Interviewer: The target is the Water Stress and Hypersensitive response protein from Methanoregula: MPVLSDPVVTLEGVSLRNVSLSSIGLEVAIRVENPNPLGADLQECLFTVIYPNGGADNRIATGNTGGAKIPARGSAVLRVPVSSDNAALIGALAAFVTHGGIELTIKGTAVLKFLMITKPVPFSRTMSVSIGEIADIVTGQNKKE

The starting binder is: DKSFFFFSINRKYMKLLALNIASGIGADVKEFEDLFDKAVKKGLSDKEILKKIAKLIEKYLNQ

Predicted starting complex, target first:
């Protein structure tokens, strides 16, 4: 049986879509890295983005990538429209604006097919999100590396 | 370092976002709108506007 390394699923970014006075639409960019020498067919990736504040998991977005091809020893970035809870989202955004960043957890299950083998890969990954695009444009982004 | 970046901050959405936050935290929405519009008129950068909005958010959250 071949030994397959788990793919790495990370939050590449979050984009605002269709913002109005009553609603905030989001699109989440998910990066799936395939360290294996075999290409993978991502069947789907059901995921939730969580802002863990106040001892409760504040689910700010849920989505499903659908199918995609992930190259051998490579990655793909998938842009996914997501369903969001405005109350949880407002809390995360207020914290983001006041602190210049927040920690988010992305968790879910990526269902990958390598040749004839289908492997569900659960993941949970906490990541820092900051206002780097504005900082990169202005400063050339040398602060963290 | 695992920092991520938001790419989709544009000035129009930034204002609407600030007003949504104000409403969601029970703040005076007009106060946020006035602060935003004044900052834009003064020619402040997006980063500077966000800092001013952040201070106003903290004012309400610390009450």
């Amino acid at each position: 049986m071949p030994v397959l390394s788990d793919p790495v699923v990370t939050l590449e970014g979050v984009s605002l879509r269709n913002v109005s006075l009553s609603s905030i639409g989001l699109e989440v960019a998910i990066r799936v890295e395939n360290p294996n020498p075999l290409g993978a067919d991502l069947q789907e990736c059901l995921f939730t983005v969580i802002y863990p504040n106040g001892g409760a998991d504040n689910r700010i977005a849920t989505g499903n990538t659908g199918g995609a091809k992930i190259p051998a020893r490579g990655s793909a970035v998938l842009r996914v429209p997501v369903s969001s809870d405005n109350a949880a989202l407002i809390g995360a955004l207020a914290a983001f604006v006041t602190h210049g960043g927040i920690e988010l957890t992305i968790k879910g299950t990526a269902v990958l097919k390598f040749l004839m083998i289908t492997k569900p890969v659960p993941f949970s990954r906490t990541m820092s999100v900051s206002i780097g695009e504005i900082a990169d444009i202005v400063t050339g982004q040398n602060k963290k590396e | 370092d695992k920092s991520f970046f938001f790419f989709s901050i544009n000035r129009k959405y930034m204002k609407l976002l600030a007003l949504n936050i104000a409403s969601g935290i029970g703040a005076d929405v007009k106060e946020f709108e006035d602060l935003f519009d004044k900052a834009v008129k003064k020619g402040l950068s997006d980063k500077e506007i966000l800092k001013k909005i952040a201070k106003l958010i903290e004012k309400y959250l610390n009450q």

Designer: All structures and binding effects here are computed rather than measured.

Interviewer: How does the first trial's binder mutation, F7K, rank against the start?

Designer: About level in predicted binding, so the start remains the incumbent. Phe7, on the binder's strand, only grazes target Val14, so there may be little to lose in this pose. Lysine finds no steady partner, and the binder shifts.

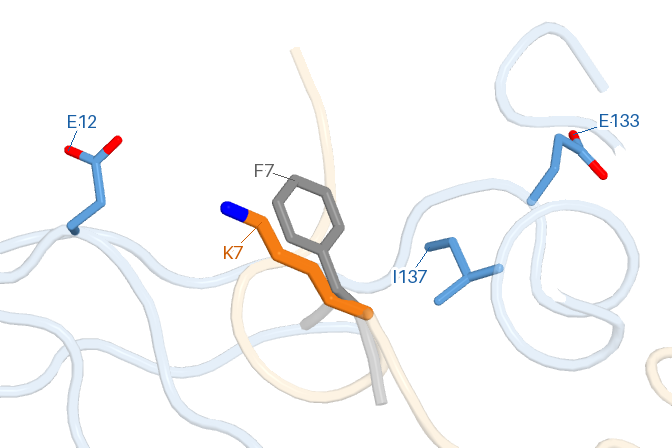
F7K, with the old side chain gray, the new one orange, and target Glu12, Glu133 and Ile137 blue. Only one of the repeated predictions is pictured each time, with dashes for its possible hydrogen bonds; a bond that most other predictions lack is treated as absent in the text.

Interviewer: True or false: Y13L+L19R changes binding very little.

Designer: False; predicted binding deteriorates. In the binder's first helix, Tyr13 rests against target Val19, and Leu19 against target Leu21. The variant cannot be placed reliably. A charge beside that nonpolar leucine may be costly, but either mutation could be responsible.

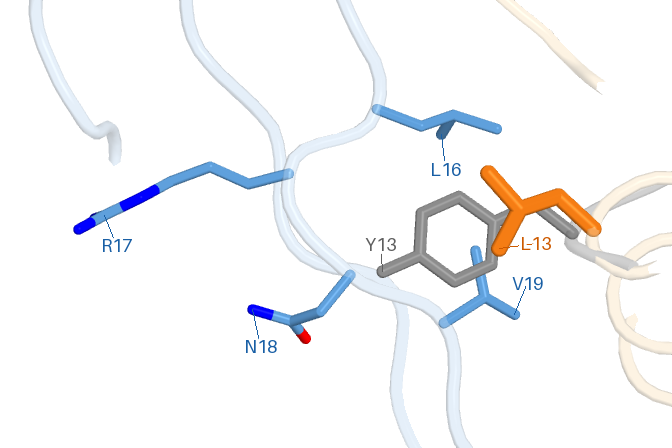
Y13L with target Leu16, Arg17, Asn18 and Val19.

Interviewer: Does Y13F+L17V improve binding, or is it a liability?

Designer: Neither; it's predicted to be neutral, and isn't kept. Binder Tyr13 and Leu17 lean on target Val19 and Leu93 respectively. Their smaller replacements only brush those residues in a shifted pose, suggesting that this packing contributes little so far.

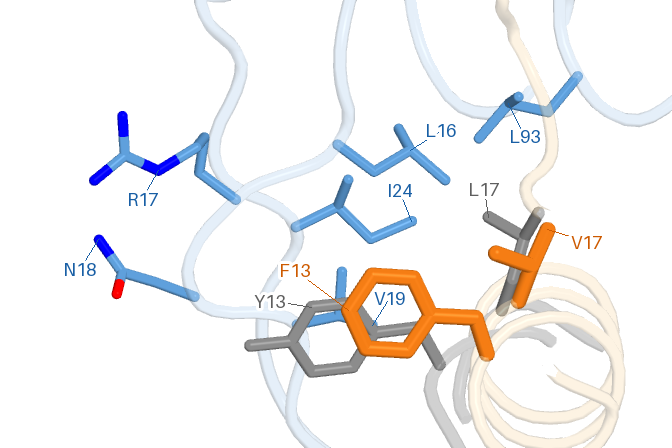
Y13F+L17V with target Leu16, Val19 and Leu93.

Interviewer: Would ordering F4I+F5Y give me a better binder?

Designer: No, an equivalent one is expected, so the incumbent stays. On the binder's strand, position 4 trades target Val129 and a backbone hydrogen bond with Ser130 for Met127, while position 5 moves from target Gly132 to Glu133. The exchanges may simply cancel.

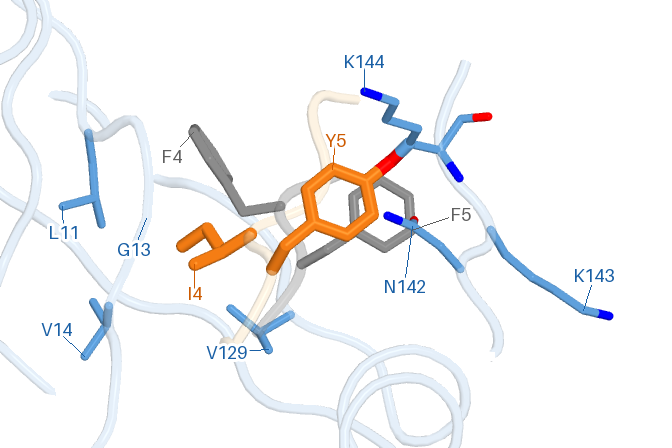
F4I+F5Y with target Leu11, Val14 and Val129.

Interviewer: Where does S3L+G24I rank?

Designer: Below the incumbent in predicted binding. Binder Ser3 lightly touches target Ser128 and Ser130, and Gly24, in the first helix, skims target Ile90. No dependable pose emerges for the variant. Perhaps one or both sites lack room for a bulky side chain.

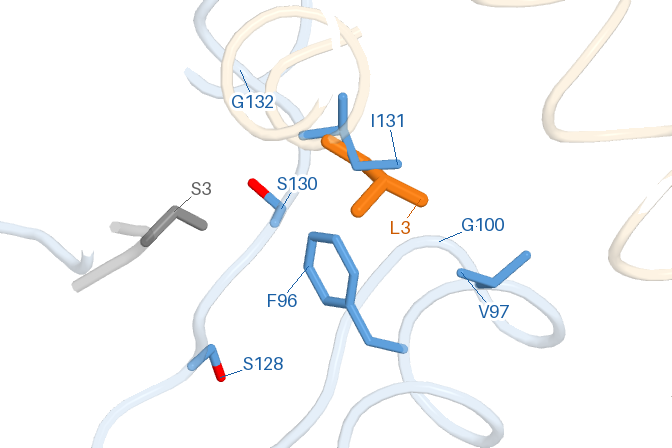
S3L, laid onto the earlier design's pose, with target Phe96, Ser128 and Ser130.

Interviewer: True or false: Y13E+N20Q makes little difference.

Designer: False; predicted binding improves greatly, making this the incumbent. Binder Glu13 keeps tyrosine's contact with target Val19 and adds hydrogen bonds to the backbone of Asn18 and Val19. Binder Gln20 retains asparagine's bond to the target's Ser20 backbone and also reaches its Ser23 backbone and Asn86. Flexible polar side chains plausibly suit this loop's exposed backbone, though neither mutation earns sole credit. The pose also shifts, bringing binder Asp1 and Ser3 into hydrogen bonds with the target's strands.

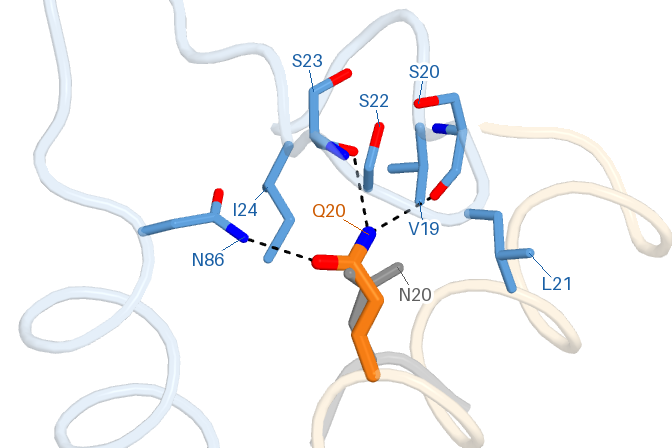
N20Q with target Ser20, Ser23, Ile24 and Asn86.

Interviewer: Is F7E an improvement or a liability?

Designer: A predicted liability. In the new pose, binder Phe7 nestles among target Leu16, Phe96, Ile131 and Ile134. Glutamate abandons that hydrophobic patch and merely grazes target Ser15. Burying a charge is expensive; lysine was probably tolerated earlier because position 7 had not yet engaged the patch.

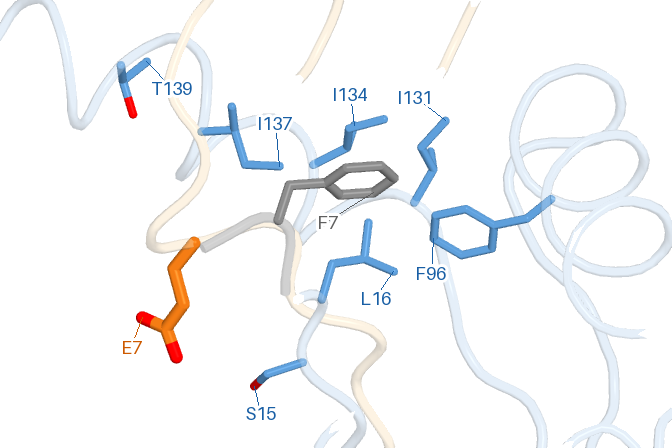
F7E with target Ser15, Leu16, Phe96, Ile131 and Ile134.

Interviewer: Would L50M give me a better binder?

Designer: Yes, by prediction, and it is carried forward. Leu50, in the binder's third helix, sits against target Val97. Methionine touches it less, and binder Phe7 loses target Ile134, so the contacts don't explain the gain.

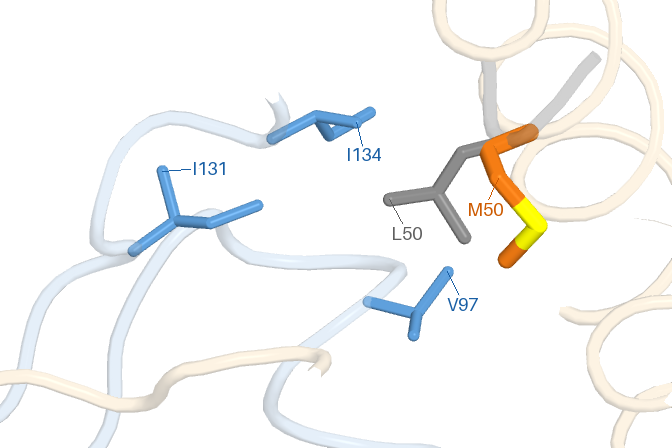
L50M with target Val97, Ile131 and Ile134.

Interviewer: How should F5I+S8N be ranked?

Designer: Above the incumbent in modelled binding, so both are kept. Binder Ile5 gives up phenylalanine's contacts with target Val14 and Leu93 but holds Leu16, Phe96 and Val129, plus the backbone bonds to Ser130 and Gly132. In the binder's loop, Asn8 bonds backbone to backbone with target Leu16, as serine did. Isoleucine's preference for strands may help, but the trial doesn't separate the two.

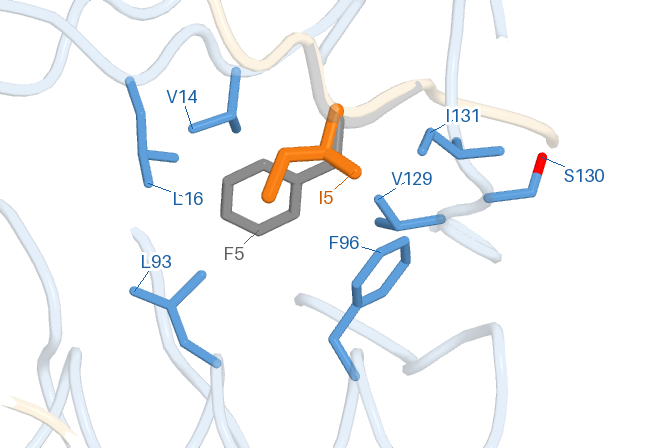
F5I with target Val14, Leu16, Leu93, Phe96 and Val129.

Interviewer: True or false: I5F+I25N leaves binding much the same.

Designer: False; computed binding deteriorates sharply. Binder Phe5 regains target Val14 and Leu93 but loses the backbone bond to Gly132. Binder position 25 hardly meets target Ala94 with either residue. Asparagine might unsettle the first helix, since it favors helices poorly, but that is inference.

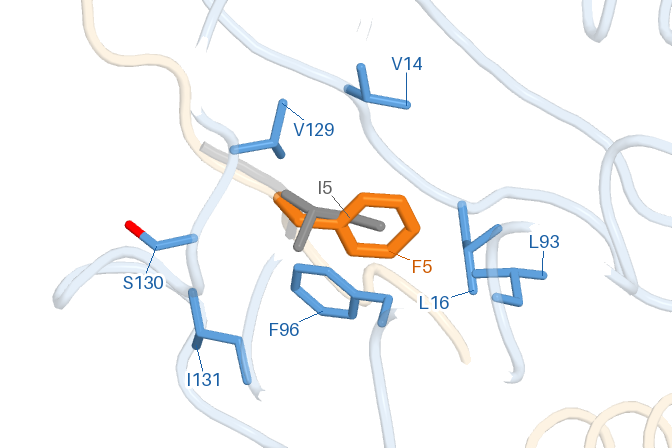
I5F with target Val14, Leu93, Phe96 and Ser130.

Interviewer: Does K2T+N8T help or hurt?

Designer: It's predicted to hurt badly. Binder position 2 stays marginal, near target Ser128. Binder Thr8 hydrogen-bonds to target Arg17 in place of the backbone pairing with Leu16, and binder Phe4 loses its backbone bond to target Val14. The strand pairing appears to loosen.

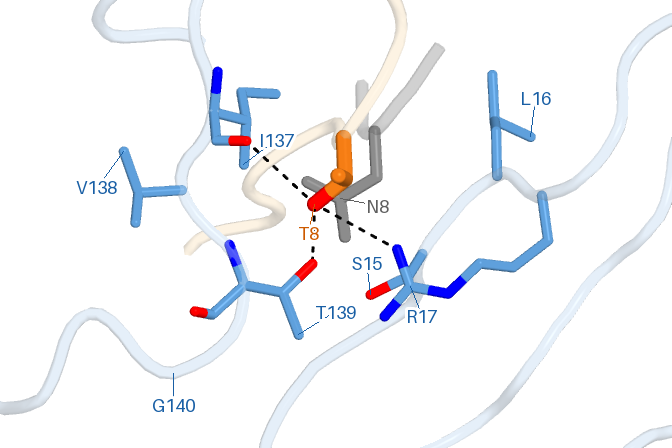
N8T with target Ser15, Leu16 and Arg17.

Interviewer: Would ordering D1S+I5F get me something better?

Designer: No, a worse binder is expected. Binder Asp1 forms a salt bridge with target Arg125 and a backbone bond with Ser128; uncharged serine keeps neither. Binder Phe5 again reaches target Val14 and Leu93. The lost charge pairing is a plausible cause, though phenylalanine may share the blame.

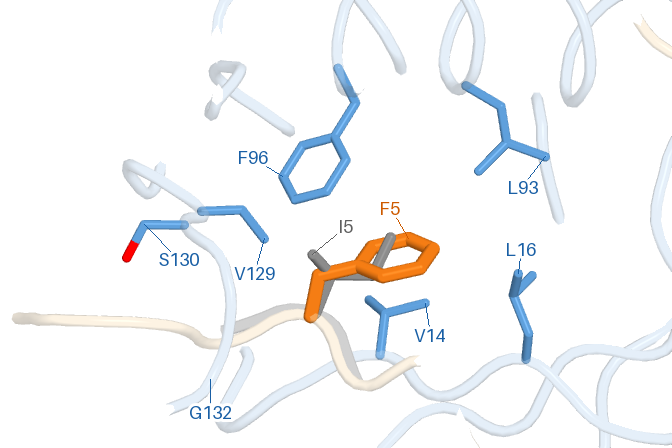
I5F with target Val14, Leu16, Leu93 and Gly132.

Interviewer: Where would you place I5T+E13R?

Designer: Far below the incumbent, as modelled. The pose shifts, and binder Thr5 leaves target Leu16, Phe96 and Val129 for a backbone bond with Val14. Binder Arg13 loses glutamate's bonds to target Asn18 and Val19. Threonine may be too polar for the patch, and arginine's side chain cannot accept hydrogen bonds from backbone amides.

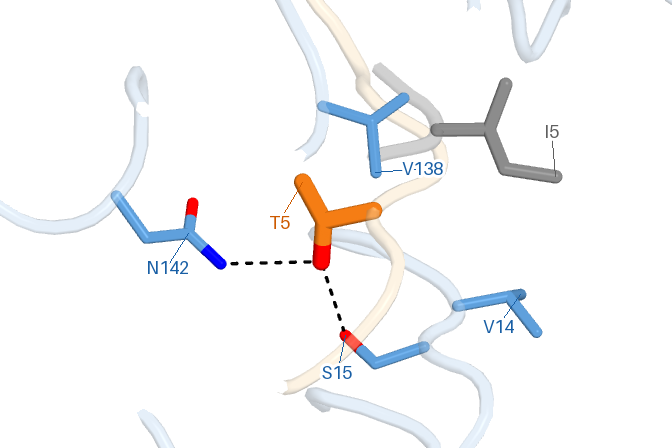
I5T, with the old binder laid onto the new pose, beside target Val14 and Ser15.

Interviewer: True or false: K47F changes binding very little.

Designer: True, according to the prediction, and the incumbent stays. Neither residue at this site in the binder's third helix makes lasting contact with the target, so the ring presumably has nothing to grip.

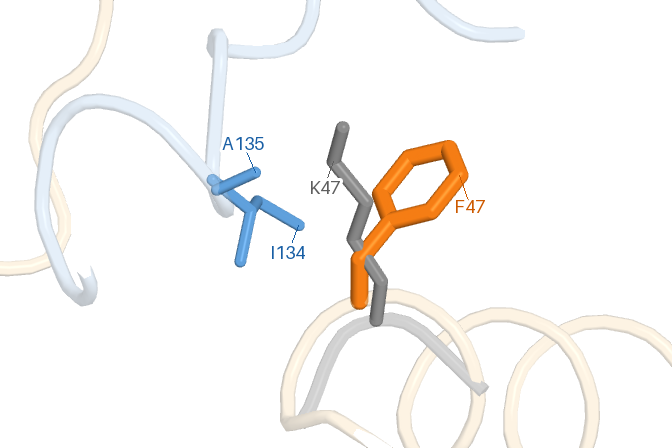
K47F with target Ile134 and Ala135.

Interviewer: Is F6I a gain or a liability?

Designer: Neither; it's computed to be neutral, so Phe6 stays. Binder Ile6 loses the ring's contacts with target Gly132 and Glu133, but still touches Ser15 and keeps the backbone bonds to Val14 and Leu16. The backbone seems to matter more than the ring here.

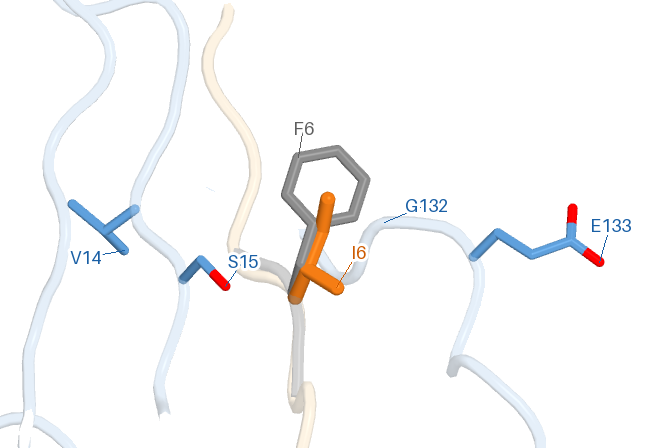
F6I with target Val14, Ser15, Gly132 and Glu133.

Interviewer: Would I9M+L17R be a better binder to order?

Designer: No, a much worse one is predicted, with no trustworthy pose. Ile9, in the binder's loop, lies against target Leu16, Arg17 and Val19, while binder Leu17 meets target Leu16 and Ile24. Arginine would probably put a charge in that nonpolar seam, although methionine could contribute too.

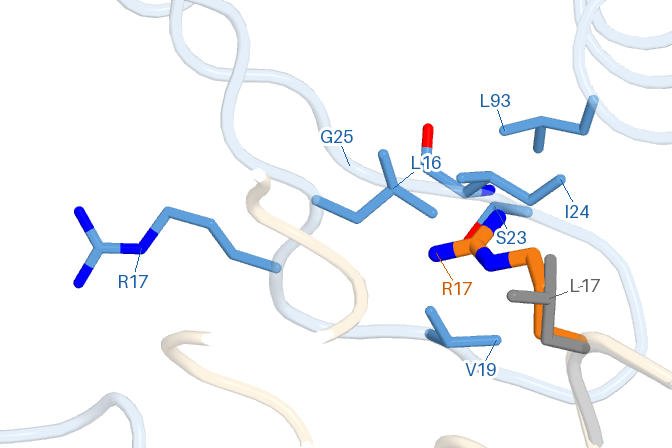
L17R, laid onto the earlier design's pose, with target Leu16, Ile24 and Leu93.

Interviewer: How does F7E+E58K rank?

Designer: Far below the incumbent in predicted binding. Binder Glu7 loses phenylalanine's hold on target Leu16, Phe96 and Ile131, and the pose shifts. Binder position 58 only skims target Thr98 with either charge. F7E alone was unfavorable earlier, making it the likelier culprit.

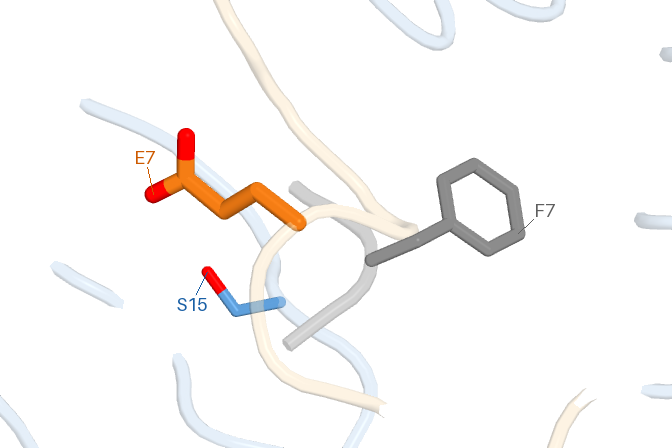
F7E, with the old binder laid onto the new pose, beside target Ser15.

Interviewer: Which design is best overall?

Designer: The one carrying F5I+S8N+Y13E+N20Q+L50M, predicted to bind far better than the start, with a confidently modelled interface: DKSFIFFNINRKEMKLLALQIASGIGADVKEFEDLFDKAVKKGLSDKEIMKKIAKLIEKYLNQ

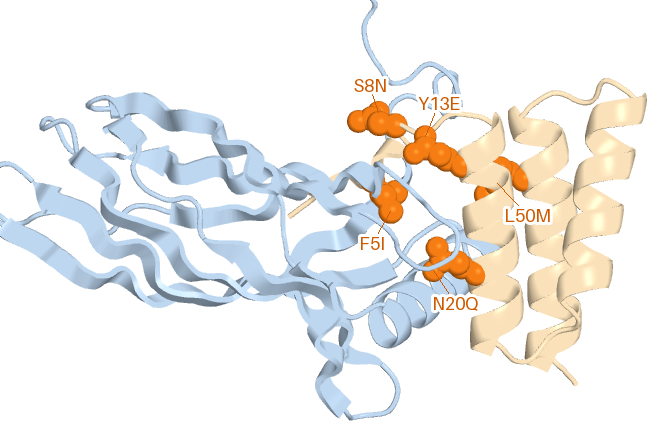
The final complex, with the target pale blue, the binder pale orange and side chains that differ from the start as orange spheres.

Interviewer: What does this target want from a binder?

Designer: The predictions favor a strand whose backbone pairs with two stretches of the target, Val14 to Leu16 and Ser128 to Gly132. It should present hydrophobic side chains, Ile5 and Phe7, to the patch around target Leu16 and Phe96, while binder position 6 accepts phenylalanine or isoleucine. The favored binder also has an acidic Asp1 beside target Arg125, a small polar Ser3, and Asn8 continuing the backbone pairing.

In the first helix, they favor Glu13 and Gln20 for hydrogen bonding to the backbone of the target's Asn18 to Ser23 loop, with binder Ile9, Leu16 and Leu17 supplying nonpolar packing nearby. In the third, Ala54 and Ile57 rest on the target's helix, and Met50 is preferred for reasons that remain unclear.

They disfavor glutamate at binder position 7. Judging only from paired mutations, they also argue against threonine at 5 or 8, arginine at 13, 17 or 19, asparagine at 25, and bulk at 3 or 24.